The site on this thiol:disulfide interchange protein from Gammaproteobacteria poses a mixed chemical problem. Aromatic and aliphatic side chains lie among charged groups and the polar backbone of strands and loops, so a binder has to cover greasy surfaces without leaving buried polar atoms unpaired.

Target sequence: MKKSLFIFALLMNFQTDVLSDENNYLFKQEKILPANEVFVISTKNENNKIYVEWRIRENYYLYFDSIKIQNKKEPIRYKILESSVYETEDEYFGKTKIYKDYLKIVFNDNYDESDHAIFYQGCAEQGFCYPIQKYIL

Starting minibinder, 69 residues: NNESEEERLERIAREILQELREKGYADKKGGAFPMRIFMEMAAARGLDEDSANEVFQIIQEILLEEQEQ

Computed backbone of the complex, before any changes:
Amino acid sequence: MKKSLFIFALLMNFQTDVLSDENNYLFKQEKILPANEVFVISTKNENNKIYVEWRIRENYYLYFDSIKIQNKKEPIRYKILESSVYETEDEYFGKTKIYKDYLKIVFNDNYDESDHAIFYQGCAEQGFCYPIQKYIL
Amino acid sequence: NNESEEERLERIAREILQELREKGYADKKGGAFPMRIFMEMAAARGLDEDSANEVFQIIQEILLEEQEQ
Repeated sequence: MKKSLFIFALLMNFQTDVLSDENNYLFKQEKILPANEVFVISTKNENNKIYVEWRIRENYYLYFDSIKIQNKKEPIRYKILESSVYETEDEYFGKTKIYKDYLKIVFNDNYDESDHAIFYQGCAEQGFCYPIQKYIL
Repeated sequence: NNESEEERLERIAREILQELREKGYADKKGGAFPMRIFMEMAAARGLDEDSANEVFQIIQEILLEEQEQ
């Protein structure tokens, strides 16, 4: 019951987002939003753990297998705390798993040097894909 | 020319990225490009789905390296 209510509530919050009406003659060029507006990432460091949260715009998604964390190019394991995982048939690359709406993960910060990078990649459902995003902590 | 498959796919990746840029698909804010256009360019070069996916990943690596310079 709570999971269904969360999904429904997230969908209801979508209505406040309107298409830009500022420049109709640039409408086609403004359909591609910057990655940092559609995959909104934030972090919180607490008790030697780093929490990472994505808010994912409606009609956008992150690839399940694209989420990687490194410290000085060494891979770091992470745990998924909260996510909405879907399996979809990407008409370009076949069956794949994606995150929609929300993703929250955590990893241990056991390093004296805070030199972490977070990688993620996603697409718009309308058919364009962003380069791999790199977020430096 | 005795090009390995890996070398061939990397060459094709750079060719497609250049074509995307020349035609204005890849120089948009955020660097996103239409997947239909990419797939048409891959198909024009005889790539199957698996090779096109590999070429797409090579393009992603090239773009990431460019951001780090």

All structures and outcomes here are computed predictions, and none has been tested in the laboratory. Each mutant is made from, and compared with, the best design so far, called the baseline.

## Mutant 1: G30T, M39A

Binder Gly30 lies in a loop and Met39 in helix 2. Neither has assignable contacts, because the starting design cannot be placed reliably on the target.

The mutant is far superior by the score and becomes the baseline. Thr30 rests against target Ile32 and Tyr130, and Ala39 against target Tyr92. Threonine may steady the loop, while alanine may let the helix approach more closely, but the two effects cannot be separated.

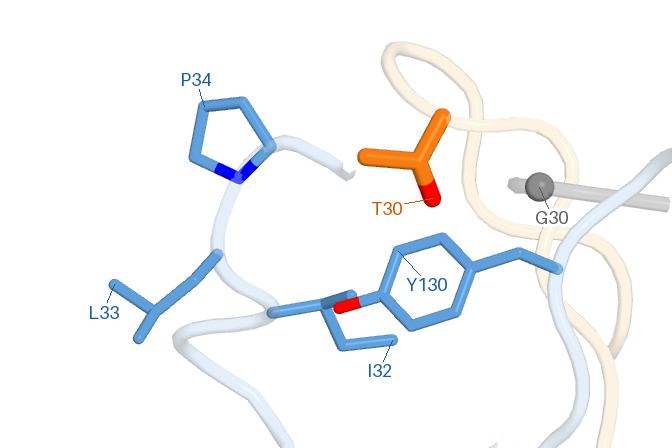
G30T beside target Ile32 and Tyr130, with the old side chain gray, the new one orange and target residues blue, as in all close-ups. Dashes in these pictures mark polar contacts in a single prediction; the text follows the consensus of the predictions, so the two can differ.

## Mutant 2: M35K, L63I

Binder Met35, in helix 2, touches target Phe93 and Cys129 and shares a backbone hydrogen bond with Gly127. Binder Leu63, in helix 3, touches target Pro131.

Predicted affinity is higher, and both changes are kept. Lys35 retains methionine's contacts, reaches target Tyr92, hydrogen-bonds to Tyr61 and forms a salt bridge with Asp90. Ile63 stays on Pro131. Elsewhere, binder Asn53 bonds to the backbone of target Phe93, and binder Phe56 meets target Cys129. Lysine plausibly suits this pocket by combining a greasy stem with a charged tip, although I63 may also contribute.

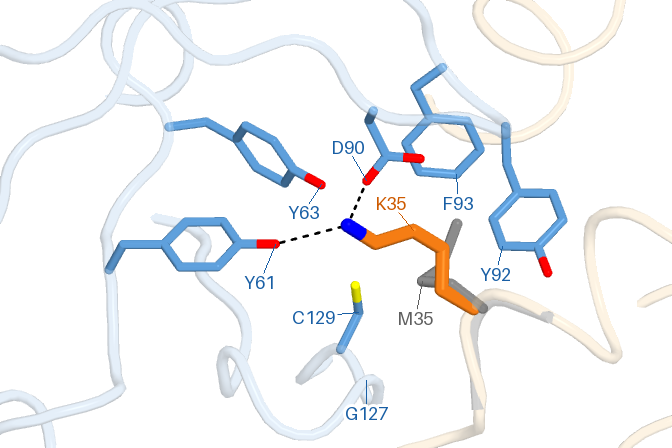
M35K among target Tyr61, Asp90, Tyr92, Phe93 and Cys129.

## Mutant 3: N2S, E49K

Binder Asn2 is a loop residue with no lasting target contact. Glu49, in binder helix 3, lies against target Phe93 and hydrogen-bonds to the backbone of Gly94.

The score is about level, so the baseline stands. Ser2 remains unengaged, while Lys49 shifts to target Tyr92 and the Glu91 backbone, and binder Asn53 loses its hydrogen bond. The exchanged contacts appear to be of similar worth.

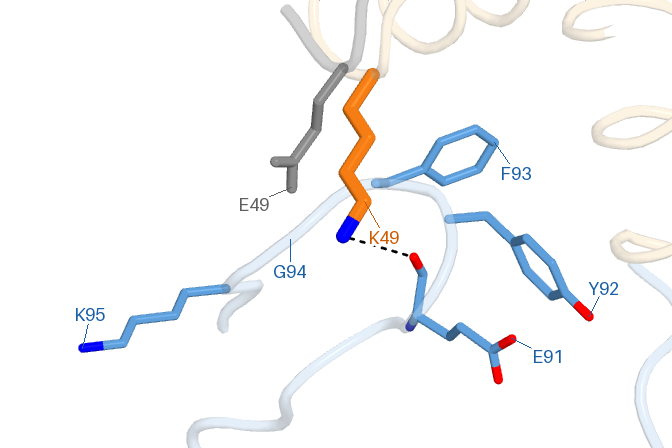
E49K near target Glu91, Tyr92, Phe93 and Gly94.

## Mutant 4: P34S, R36K, Q60F, L64A

Binder Pro34, in the loop, grazes target Gly127 and Phe128, and binder Arg36, in helix 2, leans on target Tyr92. In helix 3, Gln60 touches target Gln121 and Ile132 and bonds to the latter's backbone, while Leu64 covers target Phe119 and Ile132.

The combination is predicted to impair binding greatly and is dropped. Ser34 meets Phe128 and Lys36 keeps Tyr92, but binder Lys35 loses that ring. Phe60 spreads over target Gln121 and Cys129 through Pro131 without the hydrogen bond, and Ala64 hardly reaches Ile132. A poorer fit around target Ile132 is a likely cause, though no change is isolated.

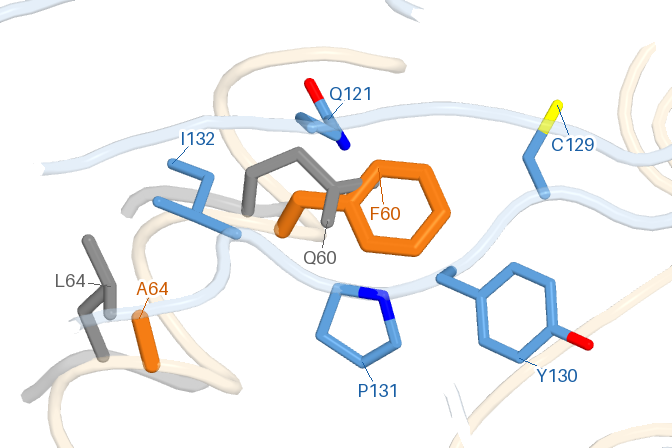
Q60F and L64A near target Gln121, Pro131 and Ile132, with the old binder laid onto the new pose.

## Mutant 5: K35N, R36G

Binder Lys35 links to target Tyr61 and Asp90 from among the aromatic rings, and its neighbor Arg36 lies on target Tyr92.

This mutant is inferior by the score and is not kept. Asn35 holds only target Gly127, Gly36 just brushes it, and binder Leu64 slips off target Ile132. The shorter residues probably cannot reach the aromatic patch or the acid beside it.

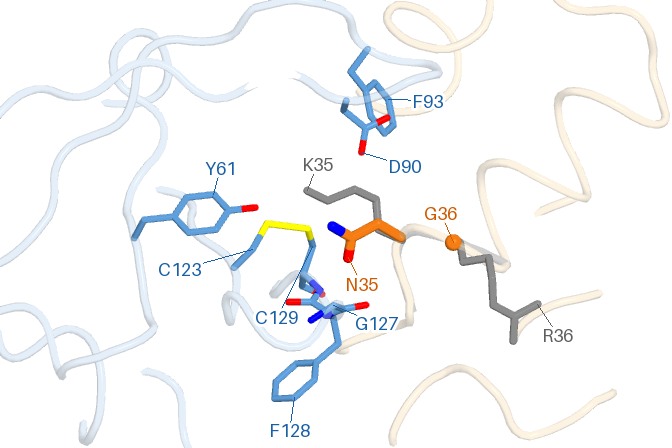
K35N and R36G with target Tyr61, Asp90, Phe93 and Gly127.

## Mutant 6: N53M, Q57T

In binder helix 3, Asn53 touches target Phe93 and bonds to its backbone, whereas Gln57 has no consistent partner.

Predicted affinity is essentially unchanged, and the baseline stays. Met53 contacts Phe93 without the bond, and Thr57 remains free. Binder Lys35 loses its packing against target Asp90, and binder Glu49 its bond to target Gly94. These interactions may be minor, or methionine's nonpolar surface may compensate.

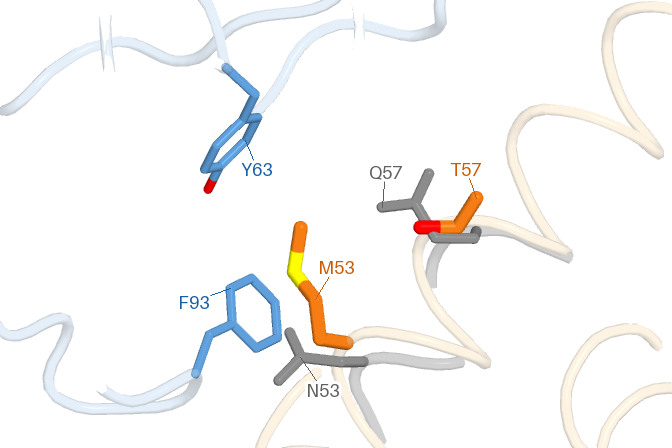
N53M and Q57T near target Tyr63 and Phe93.

## Mutant 7: A39G, E68V

Binder Ala39 sits on target Tyr92. Glu68, at the end of binder helix 3, forms salt bridges with target Lys73 and Lys134.

Predicted affinity is lower, so neither change is retained. Val68 has no stable contact, Gly39 scarcely meets Tyr92, and binder Lys35 and Arg36 both leave that ring. Glycine removes a methyl group and tends to loosen helices, which could explain this retreat; the lost salt bridges may also matter.

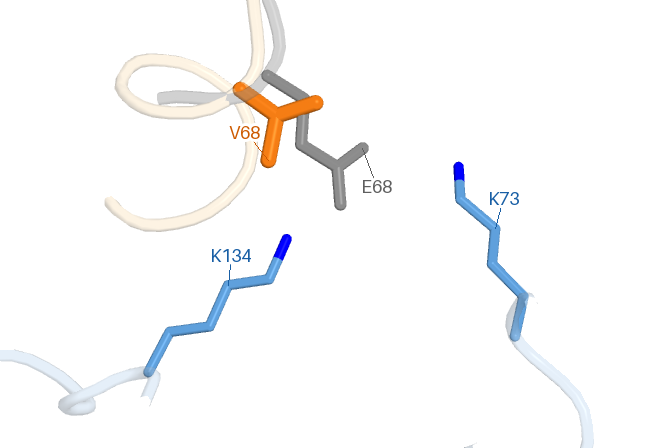
E68V with target Lys73 and Lys134.

## Mutant 8: F33R, P34V, K35P, E49N

In the binder loop, Phe33 pairs backbone to backbone with target Cys129, and Pro34 skims target Gly127 and Phe128. Binder Lys35 fills the pocket by target Asp90 and bonds to the Gly127 backbone, while binder Glu49 contacts target Phe93 and Gly94.

The mutant is far inferior by the score and is discarded. No reliable bound arrangement emerges, so new contacts cannot be described. Proline lacks both a backbone amide hydrogen and lysine's charge, making K35P a reasonable suspect among the four.

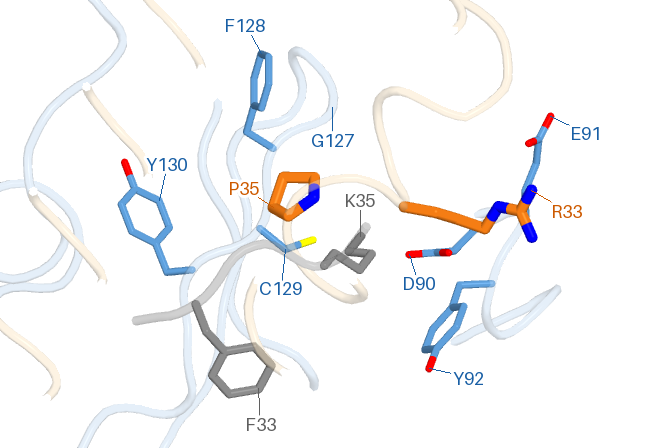
K35P and F33R with target Asp90, Tyr92, Gly127 and Cys129.

## Mutant 9: E22R, N53M, Q60G, E61Q

Binder Glu22, in helix 1, and Glu61, in helix 3, make no sustained contact. Binder Asn53 bonds to the backbone of target Phe93, and binder Gln60 to that of target Ile132 while also touching Gln121.

Together the changes are predicted to improve binding, and all four enter the baseline. Gly60 bonds to Ile132 through its own backbone, and Met53 spans target Tyr63 and Phe93. Gln61 grazes Ile132, and Arg22 stays free. Binder Ala52 gains target Phe93, and binder Phe56 gains target Tyr63.

Removing the side chain at position 60 may let helix 3 settle closer. The gains apparently outweigh several costs: binder Glu49 loses its hydrogen bond and nears the like-charged target Glu89, binder Glu68 loses target Lys73, and binder Lys35 loses packing with target Asp90, though their salt bridge survives.

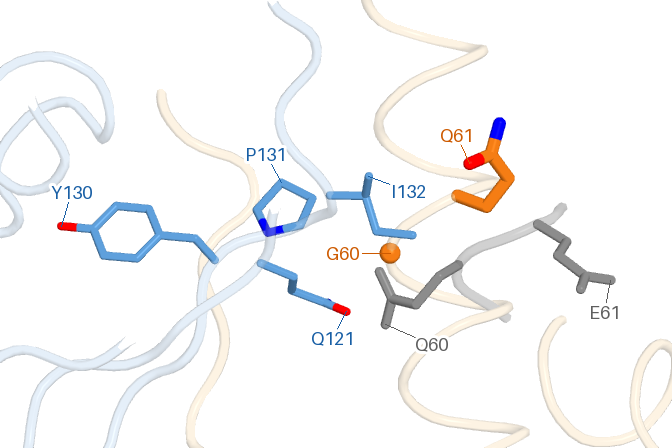
Q60G and E61Q beside target Gln121, Pro131 and Ile132.

## Mutant 10: T30N, R36E, E49K, L64D

Binder Thr30, Arg36 and Glu49 touch target Ile32, Tyr92 and Phe93, respectively. Binder Leu64 nestles among target Phe119, Ile132 and Lys134.

Predicted affinity is much lower, and the baseline holds. Asn30 and Glu36 keep their partners, and Lys49 adds contacts from target Glu91 to Gly94. Asp64 forms a salt bridge with Lys134 but leaves Ile132, while binder Gly60 loses its backbone bond and binder Ile63 loses target Pro131. A charge on this nonpolar patch probably unseats helix 3.

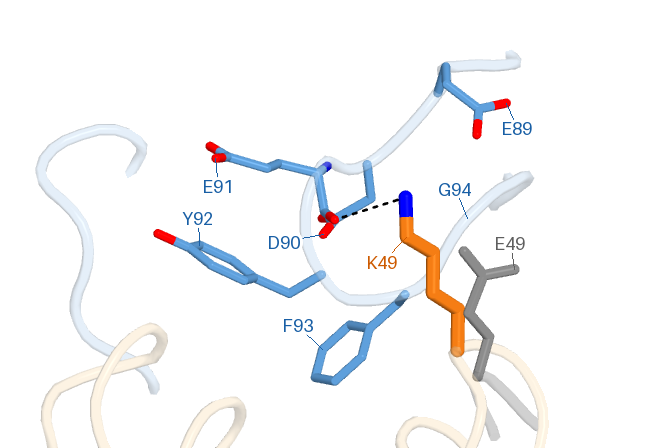
E49K among target Glu89, Glu91, Tyr92, Phe93 and Gly94.

## Mutant 11: F56H, L64W

Phe56, in binder helix 3, contacts target Tyr63, Phe93, Gln121 and Cys129. Binder Leu64 occupies the patch around target Ile132.

The pair is predicted to impair binding severely and is set aside. His56 hydrogen-bonds to Tyr63 but loses Gln121, and binder Lys35 gives up a bond it makes to Tyr63 in the baseline. Trp64 keeps target Phe119 and Lys134 but misses Ile132. Histidine may disturb the lysine's network, tryptophan may be too bulky, or both.

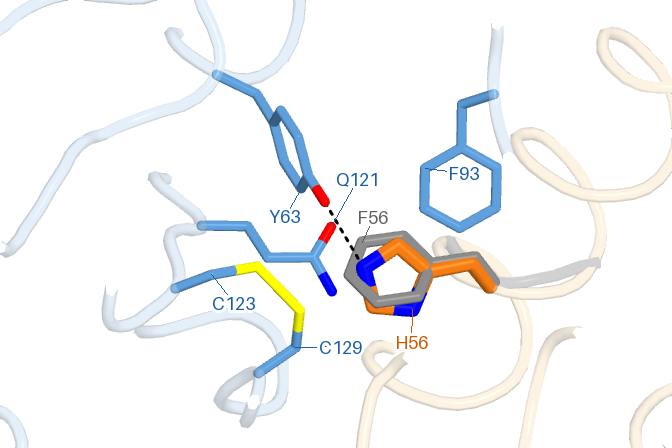
F56H among target Tyr63, Phe93, Gln121 and Cys129.

## Mutant 12: Y25K, I37A

Binder Tyr25, in the loop, lightly touches the target's own Tyr25 and Phe27. Binder Ile37, in helix 2, has no regular target contact.

The score is much the same, and neither change is adopted. Neither Lys25 nor Ala37 engages the target, suggesting that both positions are peripheral.

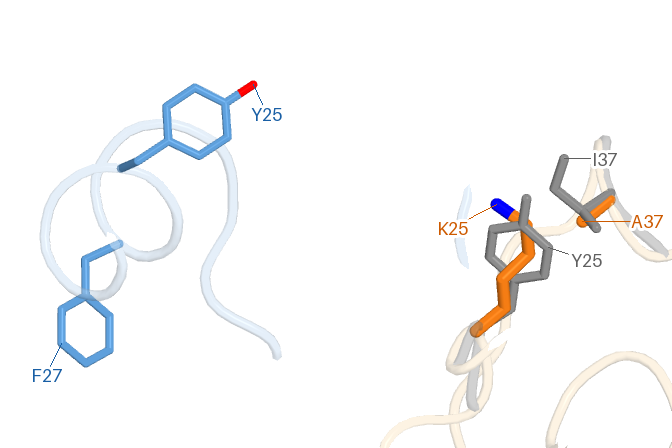
Binder Y25K and I37A with target Tyr25 and Phe27.

## Mutant 13: D27E, R36E

Asp27, in the binder loop, rests on target Ile32, and binder Arg36 on target Tyr92.

Predicted affinity holds about steady, leaving the baseline in place. Both glutamates keep those contacts, and binder Glu49 adds target Gly94. Position 36 tolerates charge reversal, so its aliphatic stem probably matters more than its tip, and R36E is unlikely to explain mutant 10.

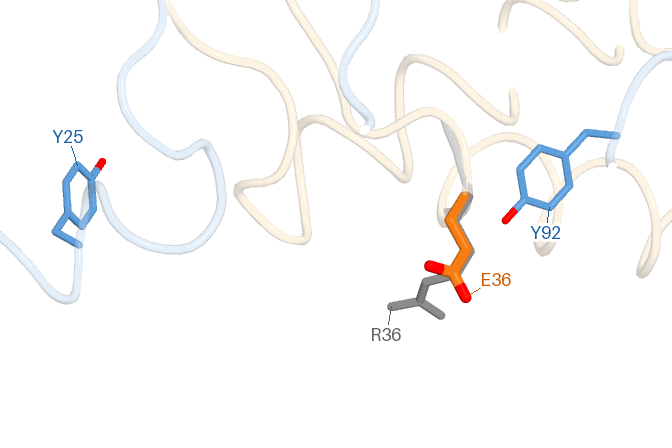
R36E near target Tyr25 and Tyr92.

## Mutant 14: G31L, K35H

Gly31, in the binder loop, brushes target Cys129 and Pro131. Binder Lys35 hydrogen-bonds to target Tyr61 and Tyr63 and pairs with the charge of Asp90.

By the score this mutant is greatly inferior, and it is dropped. His35 preserves the aromatic contacts and hydrogen-bonds to Asp90, but the salt bridge and both tyrosine bonds vanish. Leu31 lies on Pro131, while binder Ala32 leaves target Ile32. A shorter, mostly neutral histidine seems a poor substitute for lysine, although leucine may also distort the loop.

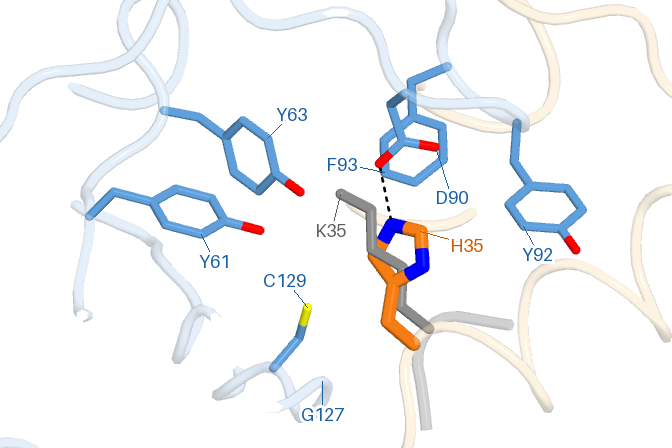
K35H among target Tyr61, Tyr63, Asp90, Tyr92 and Phe93.

## Mutant 15: E49D, I63R

Binder Glu49 touches target Phe93 close to the acidic Glu89, and binder Ile63 lies against target Pro131.

The changes are predicted to impair binding and are not carried forward. Asp49 touches target Phe93 and Gly94, and Arg63 still meets Pro131. However, binder Gly60 loses its backbone bond, and binder Leu64 loses target Lys134. Arginine may displace this end of the helix, though E49D cannot be excluded.

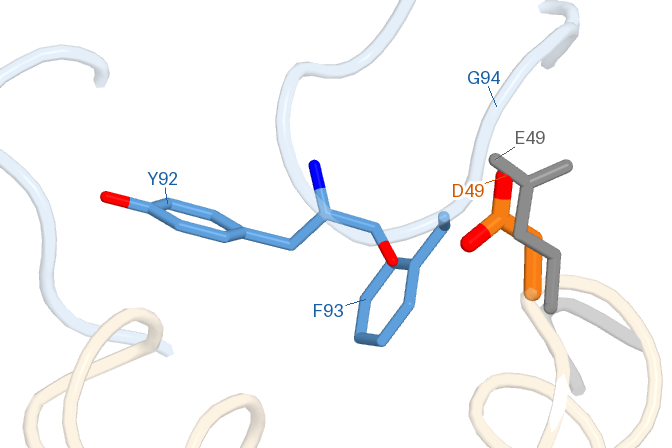
E49D beside target Tyr92, Phe93 and Gly94.

## Mutant 16: I37Y, E68L

Binder Ile37 has no lasting partner, while binder Glu68 forms a salt bridge with target Lys134.

The mutant is comparable by the score, and the baseline remains. Tyr37 stays unengaged, and Leu68 only skims Lys134. That salt bridge appears dispensable, which points toward A39G in mutant 7, although that mutant also loses a bridge to target Lys73.

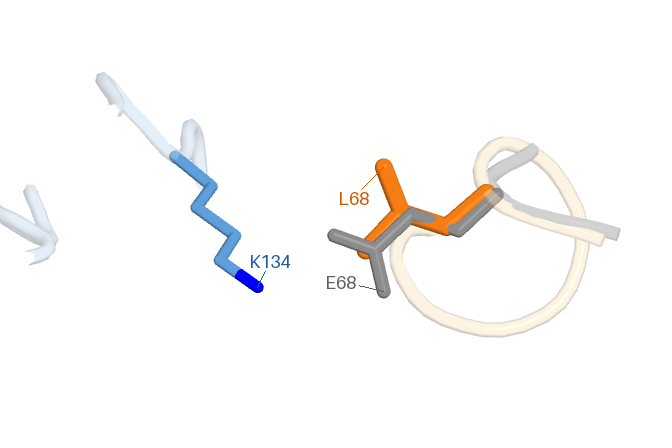
E68L beside target Lys134.

## The resulting design

Mutant 9 is the best overall, far superior to the start by the score and with a confidently predicted interface. It carries E22R, G30T, M35K, M39A, N53M, Q60G, E61Q and L63I.

Final sequence: NNESEEERLERIAREILQELRRKGYADKKTGAFPKRIFAEMAAARGLDEDSAMEVFQIIGQIILEEQEQ

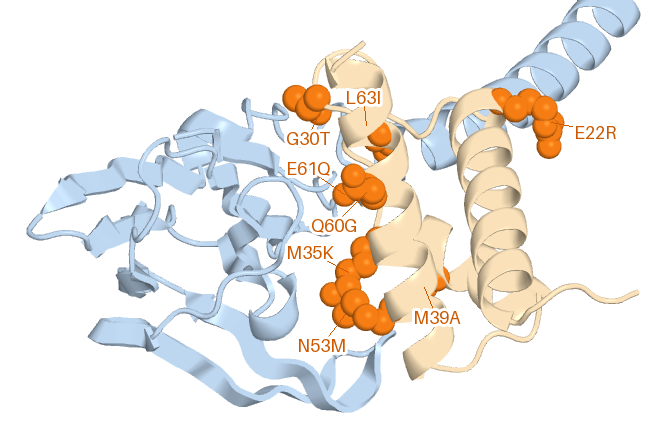
The final complex, with the target pale blue, the binder pale orange and side chains that differ from the start as orange spheres.

## What the target wants

The predictions favor lysine at binder position 35, its stem against target Tyr92, Phe93 and Cys129 and its tip among Tyr61, Tyr63 and Asp90. Around it they favor nonpolar cover: a small Ala39 on target Tyr92, and Phe38, Ala52, Met53 and Phe56 around target Phe93. In the binder loop, Thr30 rests on target Ile32, and the Phe33 backbone pairs with target Cys129.

Further along helix 3, the favored arrangement has binder Gly60 bonded to the backbone of target Ile132, with medium aliphatic residues at 63 and 64 covering target Pro131, Phe119 and Ile132. Binder positions 2, 25, 37 and 57 look permissive, and 36 and 49 each tolerate a charge reversal.

The predictions disfavor replacing binder Lys35 with asparagine, proline or histidine, and Leu64 with something tiny, charged or bulky. Glycine at 36 or 39, histidine at 56, phenylalanine at 60 and arginine at 63 also appear only in inferior mutants. Because every mutant combines changes, each of these preferences is an inference.